User: The target is a HicB family antitoxin of a type II toxin-antitoxin system from an Armatimonadota bacterium, possibly just one domain: MTFTVVLVREEDGGYSVSVPALPGCFTQGDDLPEALRNSIEAIECHLESLHGHGDPIPSDVESCSVDVRHTREAVIYKVAVGAAQPKEVAVA

The starting binder is a nanobody, numbered sequentially along its chain: QVQLQESGGGLVQAGGSLRLSCAASGSTSKFKYMGWYRQAPGKQRELVAVIFSRMTQYADSVKGRFTISRDNAKNTVYLQMDSLRPEDTAVYYCNAAEGPGSTDGYWGQGTQVTVSS

Predicted complex (target, then binder):
Amino acid sequence: MTFTVVLVREEDGGYSVSVPALPGCFTQGDDLPEALRNSIEAIECHLESLHGHGDPIPSDVESCSVDVRHTREAVIYKVAVGAAQPKEVAVA
Amino acid sequence: QVQLQESGGGLVQAGGSLRLSCAASGSTSKFKYMGWYRQAPGKQRELVAVIFSRMTQYADSVKGRFTISRDNAKNTVYLQMDSLRPEDTAVYYCNAAEGPGSTDGYWGQGTQVTVSS
């Protein structure tokens, strides 16, 4: 399954990450490859927690809004759960 | 020692509004993660709204009715709650963390919000 992740570039050059379909699932990394690896790990941990509590697994979002007024860069990826290599997608 | 002080809870009629505040003191750290959780009797604590590095998320049950904001100069996070329903009755907890999750953070003592019909 895949999930959309939103990465916002920080002033120090790192990235902060949110997962729109999974409220409360955030992570970060010092560069883009690290942030993407951490995103997969955070999603897997979040899904394991949902499963352990008997909670339903959400579907990915069809669209999301990103506020860019105070960020230098925002990047959107779709990441595959269970895959170590995220795929870049051509979306805004 | 970090302390989180919540205020603004109380009793309100359905359809009314409340504004919660939470000020963090005792730390020079900047909190990237600040947010609000709630716990109704007999239920698990649940996320209501959170800000992480200028990104916001809301529980589906409060979208369009609640607004989270923060004042970084005061280390304070706010929750504006409009169109309140009896189902919003709960103890609301403030949470603040340096990292991306609530598990490594600090929690307030909670403030009661009661919405009567």

Where do they meet?

Advisor: Mostly on the target's strands. The binder's Tyr33 (CDR1), Val50, Phe52 and Gln57 (CDR2) and Pro100 (CDR3) surround target Phe26, while binder Lys32, Ser53 and Arg54 engage target Glu10. All structures and binding effects here come from computation, not measurement.

User: What happens on changing binder Met55 to Leu?

Advisor: Met55, in CDR2, rests against target Val8, Ser16, Val17 and Ser18. The mutation is predicted to strengthen binding and is carried forward. Leucine keeps those contacts, and binder Phe52 now reaches target Gln28. A less flexible hydrophobic side chain may fill this patch at lower entropic cost.

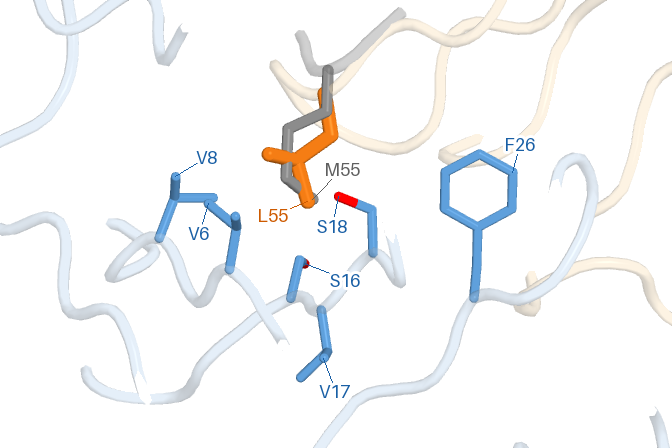
Met55 to Leu near target Val8, Ser16, Val17 and Ser18, with the old side chain gray, the new orange and target residues blue. The close-ups each come from a single predicted structure, whose polar contacts are dashed; the description keeps to bonds found in a majority of the models.

User: And binder Ser53 to Arg?

Advisor: Ser53 hydrogen-bonds to target Glu10. This variant is predicted to weaken binding and is dropped. Arginine forms a salt bridge with target Asp12 and a hydrogen bond to Gln28, but binder Lys32 loses its bonds to target Glu10, Ser16 and Gln28. In this setting, the trade seems unfavorable.

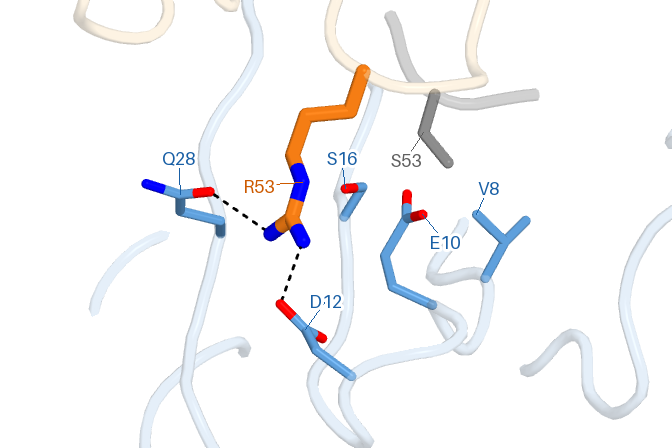
Ser53 to Arg near target Glu10, Asp12 and Gln28.

User: What about binder Gln57 to Tyr?

Advisor: Gln57 hydrogen-bonds to the target backbone at Val19 and Gly24 and touches Pro23 and Phe26. Tyrosine is predicted to destabilize the complex greatly. No reliable binding arrangement emerges; perhaps the ring is too bulky beside this loop.

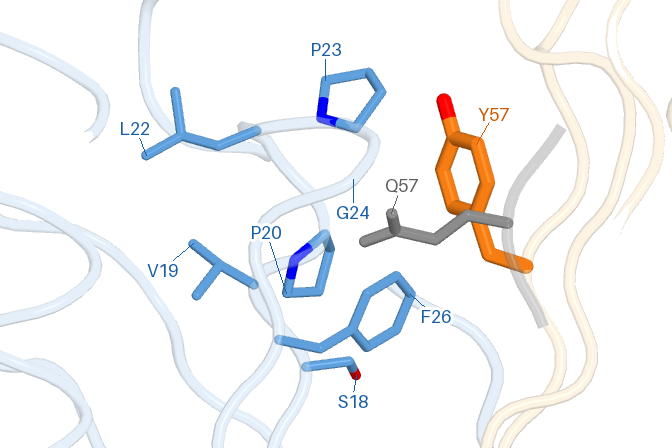
Gln57 to Tyr near target Val19, Pro23, Gly24 and Phe26.

User: And Gln57 to Ser?

Advisor: Replacing that same glutamine with serine is predicted to stabilize the complex, so it joins Leu55 in the running best. Serine retains the bond to target Gly24 and the Phe26 contact. A short polar side chain may make the useful bond with less crowding.

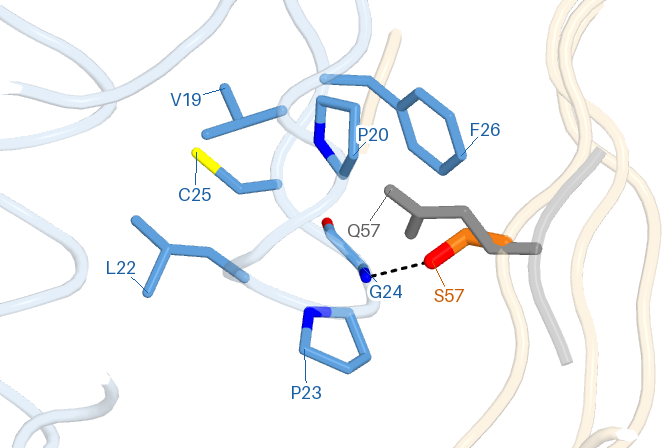
Gln57 to Ser near target Gly24 and Phe26.

User: Suppose the binder has both Arg54 to Asn and Ser57 to Ile?

Advisor: Arg54 forms a salt bridge with target Glu10, lies against His70 and bonds to its backbone; Ser57 meets Gly24 and Phe26. Together the mutations are predicted to weaken binding severely. The nanobody docks differently, with Asn54 still at target His70 and Ile57 against Val6, Pro20 and Cys64. Losing the Gly24 bond may matter, but neither mutation is isolated.

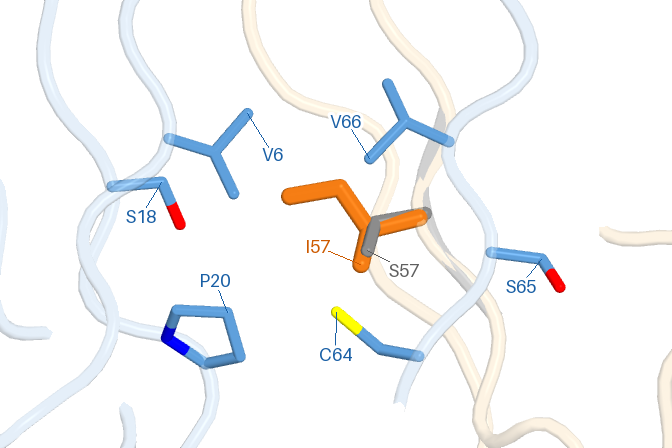
Ser57 to Ile near target Val6, Pro20 and Cys64, with the old binder laid onto the new pose.

User: How does binder Leu55 to Ser fare?

Advisor: Leu55 covers target Val8 and Ser16 through Ser18. Serine is predicted to destabilize the complex sharply, leaving its arrangement uncertain. A small polar group probably cannot replace leucine's hydrophobic surface.

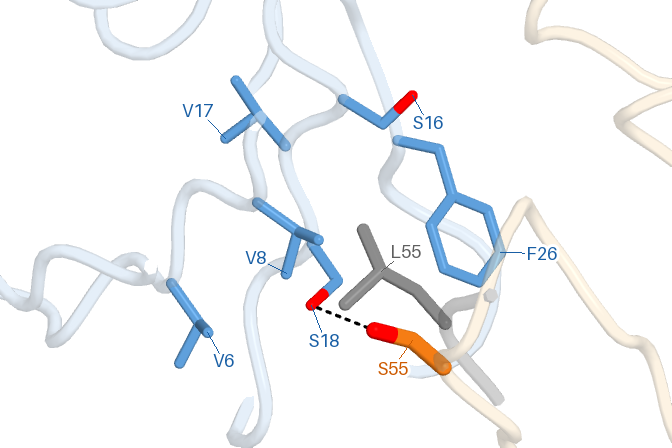
Leu55 to Ser near target Val8, Ser16, Val17 and Ser18.

User: What does binder Phe52 to Leu do?

Advisor: Phe52 lies against target Ser16, Phe26 and Gln28. The variant is predicted to weaken binding greatly and cannot be placed reliably. Leucine is hydrophobic too, but may lack the broad, flat face this surface needs.

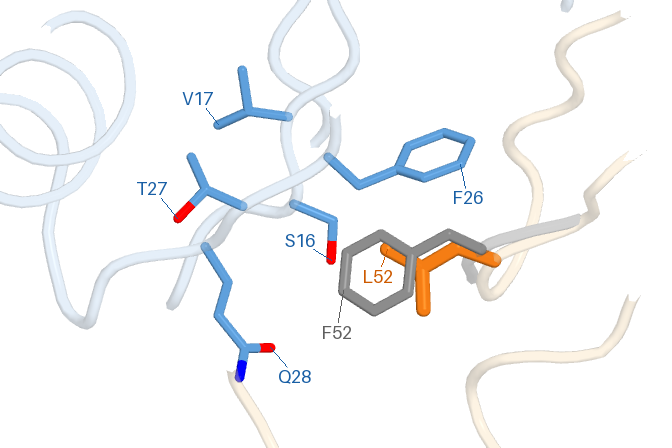
Phe52 to Leu near target Ser16, Phe26 and Gln28, with the variant laid onto the earlier design's pose.

User: And binder Leu55 to Val?

Advisor: This shortens the side chain covering target Val8 and Ser16 through Ser18. Much weaker binding is predicted, with no dependable docking. Since methionine and leucine both fit, reach probably matters as well as hydrophobicity.

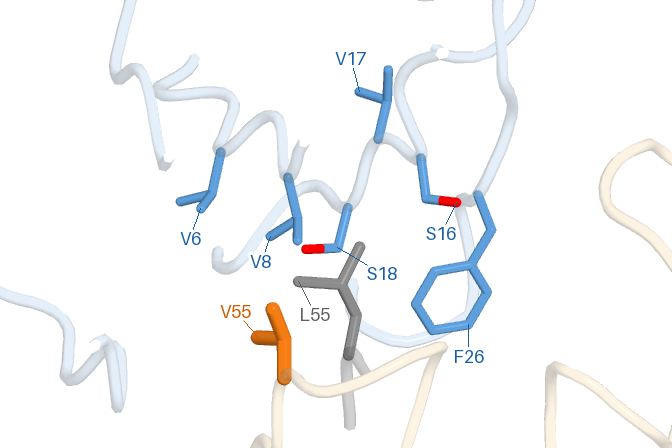
Leu55 to Val near target Val8, Ser16, Val17 and Ser18.

User: What about binder Arg54 to Gly?

Advisor: Arg54 links target Glu10 and His70. Removing its side chain is predicted to destabilize the complex substantially. Glycine makes no lasting contact, binder Lys32 loses its bonds to target Ser16 and Gln28, and framework Leu47 leaves target Pro23, although binder Ser53 gains a bond to Ser16. Such scattered changes suggest that glycine loosens CDR2.

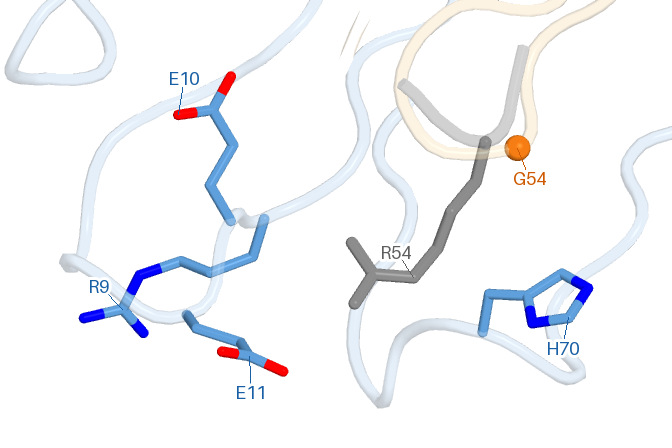
Arg54 to Gly near target Glu10 and His70.

User: And binder Thr56 to Val?

Advisor: Thr56 only grazes target Phe26. Valine is predicted to leave binding about the same, so threonine stays. The new side chain has no consistent target contact, and the hydroxyl appears dispensable.

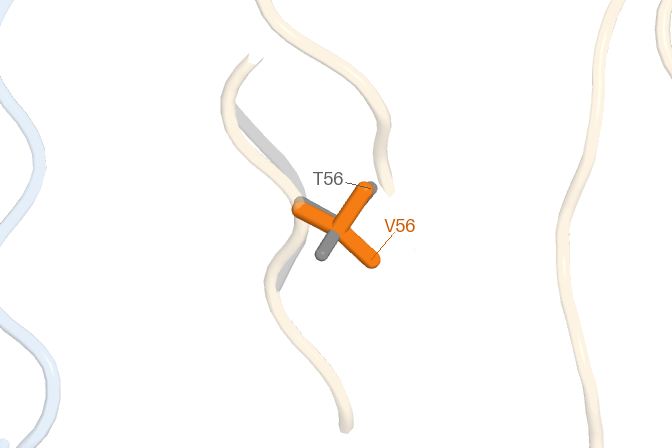
Thr56 to Val, with no target residue close enough to draw.

User: What if the binder combines Lys32 to His with Arg54 to Ser?

Advisor: Both original residues form salt bridges with target Glu10; Lys32 also bonds to Ser16 and Gln28, and Arg54 to His70. The pair is predicted to weaken binding. His32 makes no lasting contact and Ser54 just brushes target Val8. Losing both polar networks may be the cost, though their shares cannot be separated.

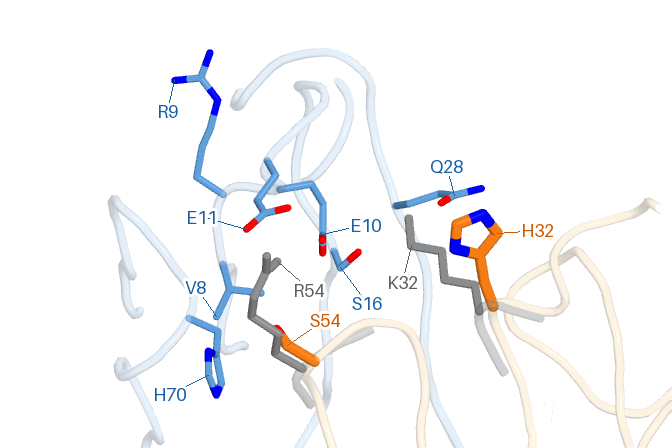
Lys32 to His and Arg54 to Ser near target Val8, Glu10, Ser16, Gln28 and His70.

User: How about binder Thr56 to Leu?

Advisor: Threonine's only contact is that faint one with target Phe26. Predicted binding is essentially unchanged, and the running best stands. Leucine does not settle against the target, so its extra bulk apparently adds nothing.

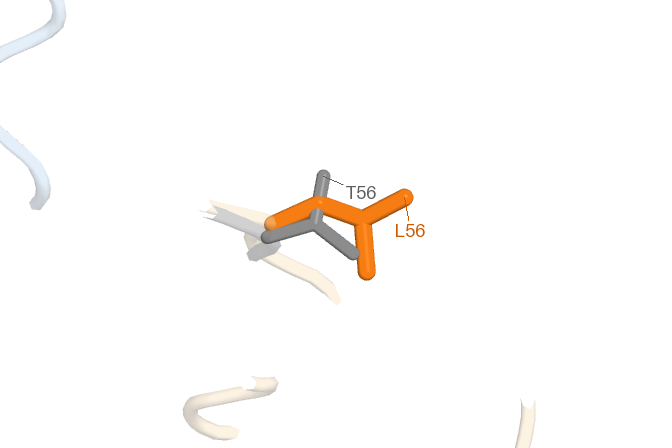
Thr56 to Leu, with no target residue near enough to show.

User: And Thr56 to Gly?

Advisor: This removes the side chain that skims target Phe26. It is predicted to destabilize the complex severely, and no trustworthy arrangement is found. Target contacts do not explain this. With valine and leucine tolerated, glycine's flexibility may be disturbing the shape of CDR2.

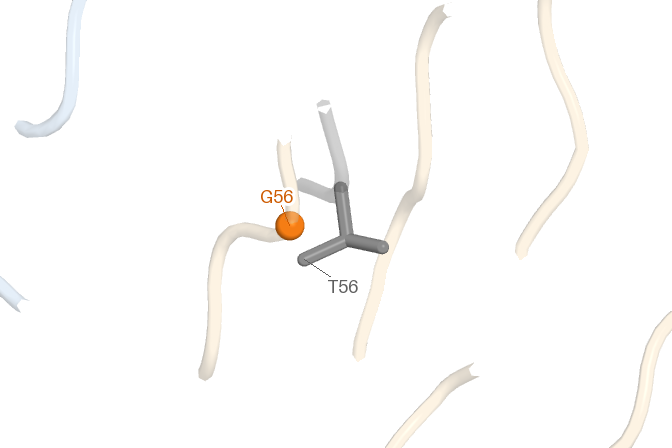
Thr56 to Gly, with no target residue within drawing range.

User: What comes of binder Phe52 to Ile?

Advisor: The ring spans target Ser16, Phe26 and Gln28. Isoleucine is predicted to weaken binding drastically, with the docking again unresolved. Two aliphatic replacements now point to a need for the aromatic ring.

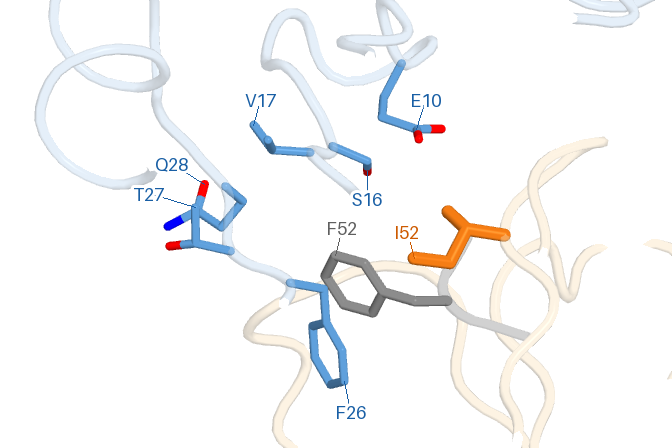
Phe52 to Ile near target Ser16, Phe26 and Gln28.

User: And binder Tyr33 to Gly?

Advisor: Tyr33 leans on target Phe26. A large loss of stability is predicted for the complex. Glycine has no stable contact, and neighboring Lys32 loses its bonds to target Glu10 and Ser16. A side chain here may help hold CDR1 in position.

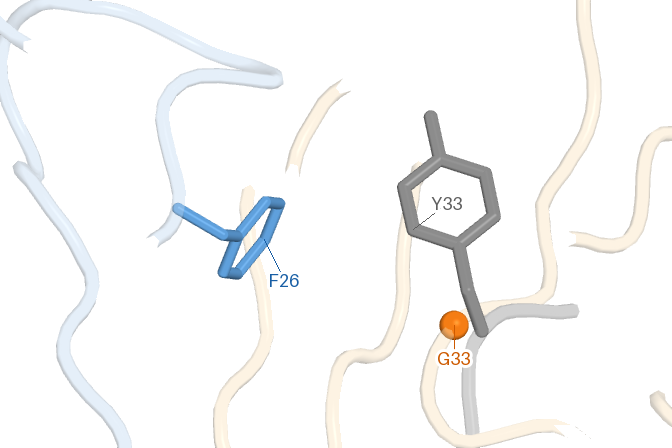
Tyr33 to Gly near target Phe26.

User: What about binder Ser53 to Asn together with Ala59 to Ile?

Advisor: Ser53 bonds to target Glu10, while Ala59 lightly touches Pro23. This variant is predicted to weaken binding greatly. Asn53 contacts target Glu10 and bonds to Ser16, and Ile59 remains marginal. Binder Lys32 loses its bonds to Glu10, Ser16 and Gln28, possibly displaced by asparagine, but either mutation could contribute.

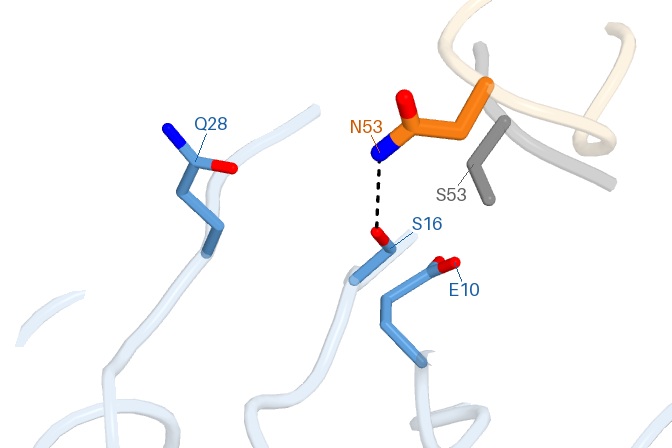
Ser53 to Asn near target Glu10, Ser16 and Gln28.

User: And binder Arg54 to Thr?

Advisor: Arg54 holds target Glu10 and His70. Threonine is predicted to strengthen binding and enters the running best. It only brushes target Val8 and His70, so contacts do not explain the gain. The salt bridge seems dispensable; a compact, branched residue might support the loop where glycine cannot.

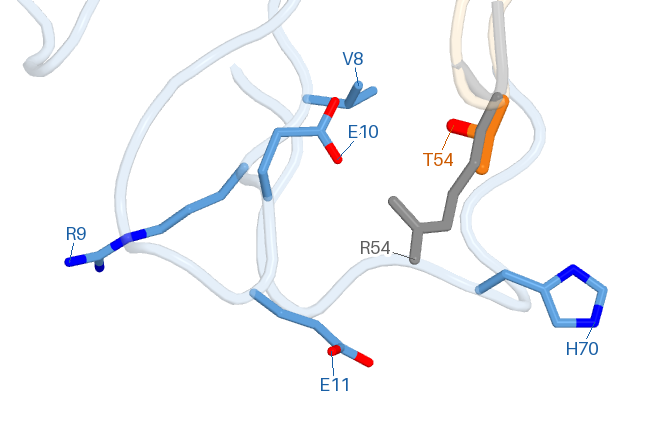
Arg54 to Thr near target Val8, Glu10 and His70.

User: What happens with binder Tyr33 to Arg plus Ser53 to Arg?

Advisor: Tyr33 contacts target Phe26, and Ser53 bonds to Glu10. The combination is predicted to stabilize the complex and is kept. Arg33 bonds to the backbone of target Gly24, while Arg53 lies against Glu10 and forms a salt bridge with Asp12. Binder Lys32 loses its bonds to Glu10 and Ser16, but Thr54 now bonds to Glu10 and contacts His70.

Arg53 alone was unfavorable when position 54 was arginine. Thr54 may compensate for the lost lysine bonds, or Arg33 may supply the gain; neither new arginine can be credited separately.

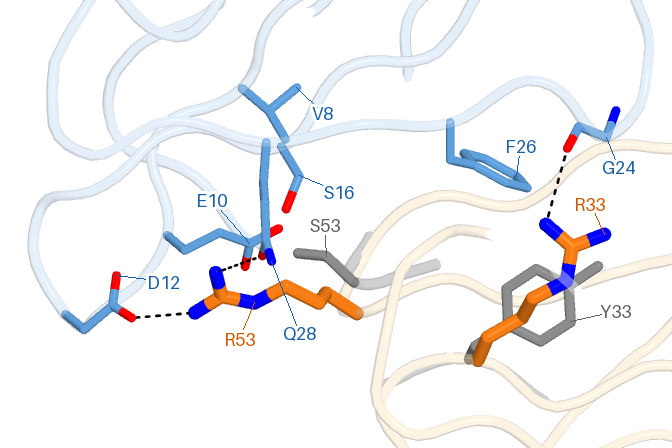
Tyr33 to Arg and Ser53 to Arg near target Glu10, Asp12, Gly24 and Phe26.

User: Which design is best overall?

Advisor: The one carrying Tyr33 to Arg, Ser53 to Arg, Arg54 to Thr, Met55 to Leu and Gln57 to Ser: QVQLQESGGGLVQAGGSLRLSCAASGSTSKFKRMGWYRQAPGKQRELVAVIFRTLTSYADSVKGRFTISRDNAKNTVYLQMDSLRPEDTAVYYCNAAEGPGSTDGYWGQGTQVTVSS

Its interface is modelled with confidence, and it is predicted to bind far more strongly than the starting nanobody.

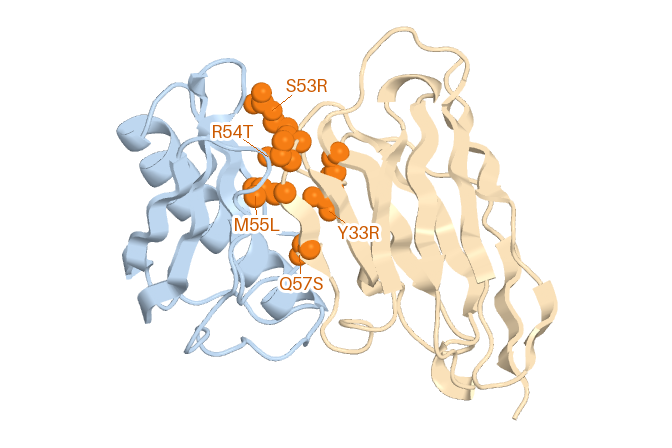
The final complex, with the target pale blue, the binder pale orange and side chains that differ from the start as orange spheres.

User: So what does this target want from a binder?

Advisor: The predictions favor a close hydrophobic fit over the strands, led by CDR2. That means an aromatic ring at binder position 52 against target Ser16, Phe26 and Gln28, and leucine at 55 over Val8 and Ser16 through Ser18. Binder Val50 and Pro100 also contact Phe26, and Leu47 meets Pro23, though none of these three is varied.

Around that core, they favor a small hydrogen-bonding residue at binder position 57 for the target's Gly24 backbone, and threonine at 54 near Glu10 and His70. Arginines at 33 and 53, reaching Gly24 and Asp12, are favored as a pair alongside Thr54. Position 56 tolerates valine or leucine without gain.

They disfavor glycine at binder positions 33, 54 and 56, leucine or isoleucine at 52, short side chains at 55, tyrosine at 57, and displacing Lys32 from target Glu10 without compensating contacts.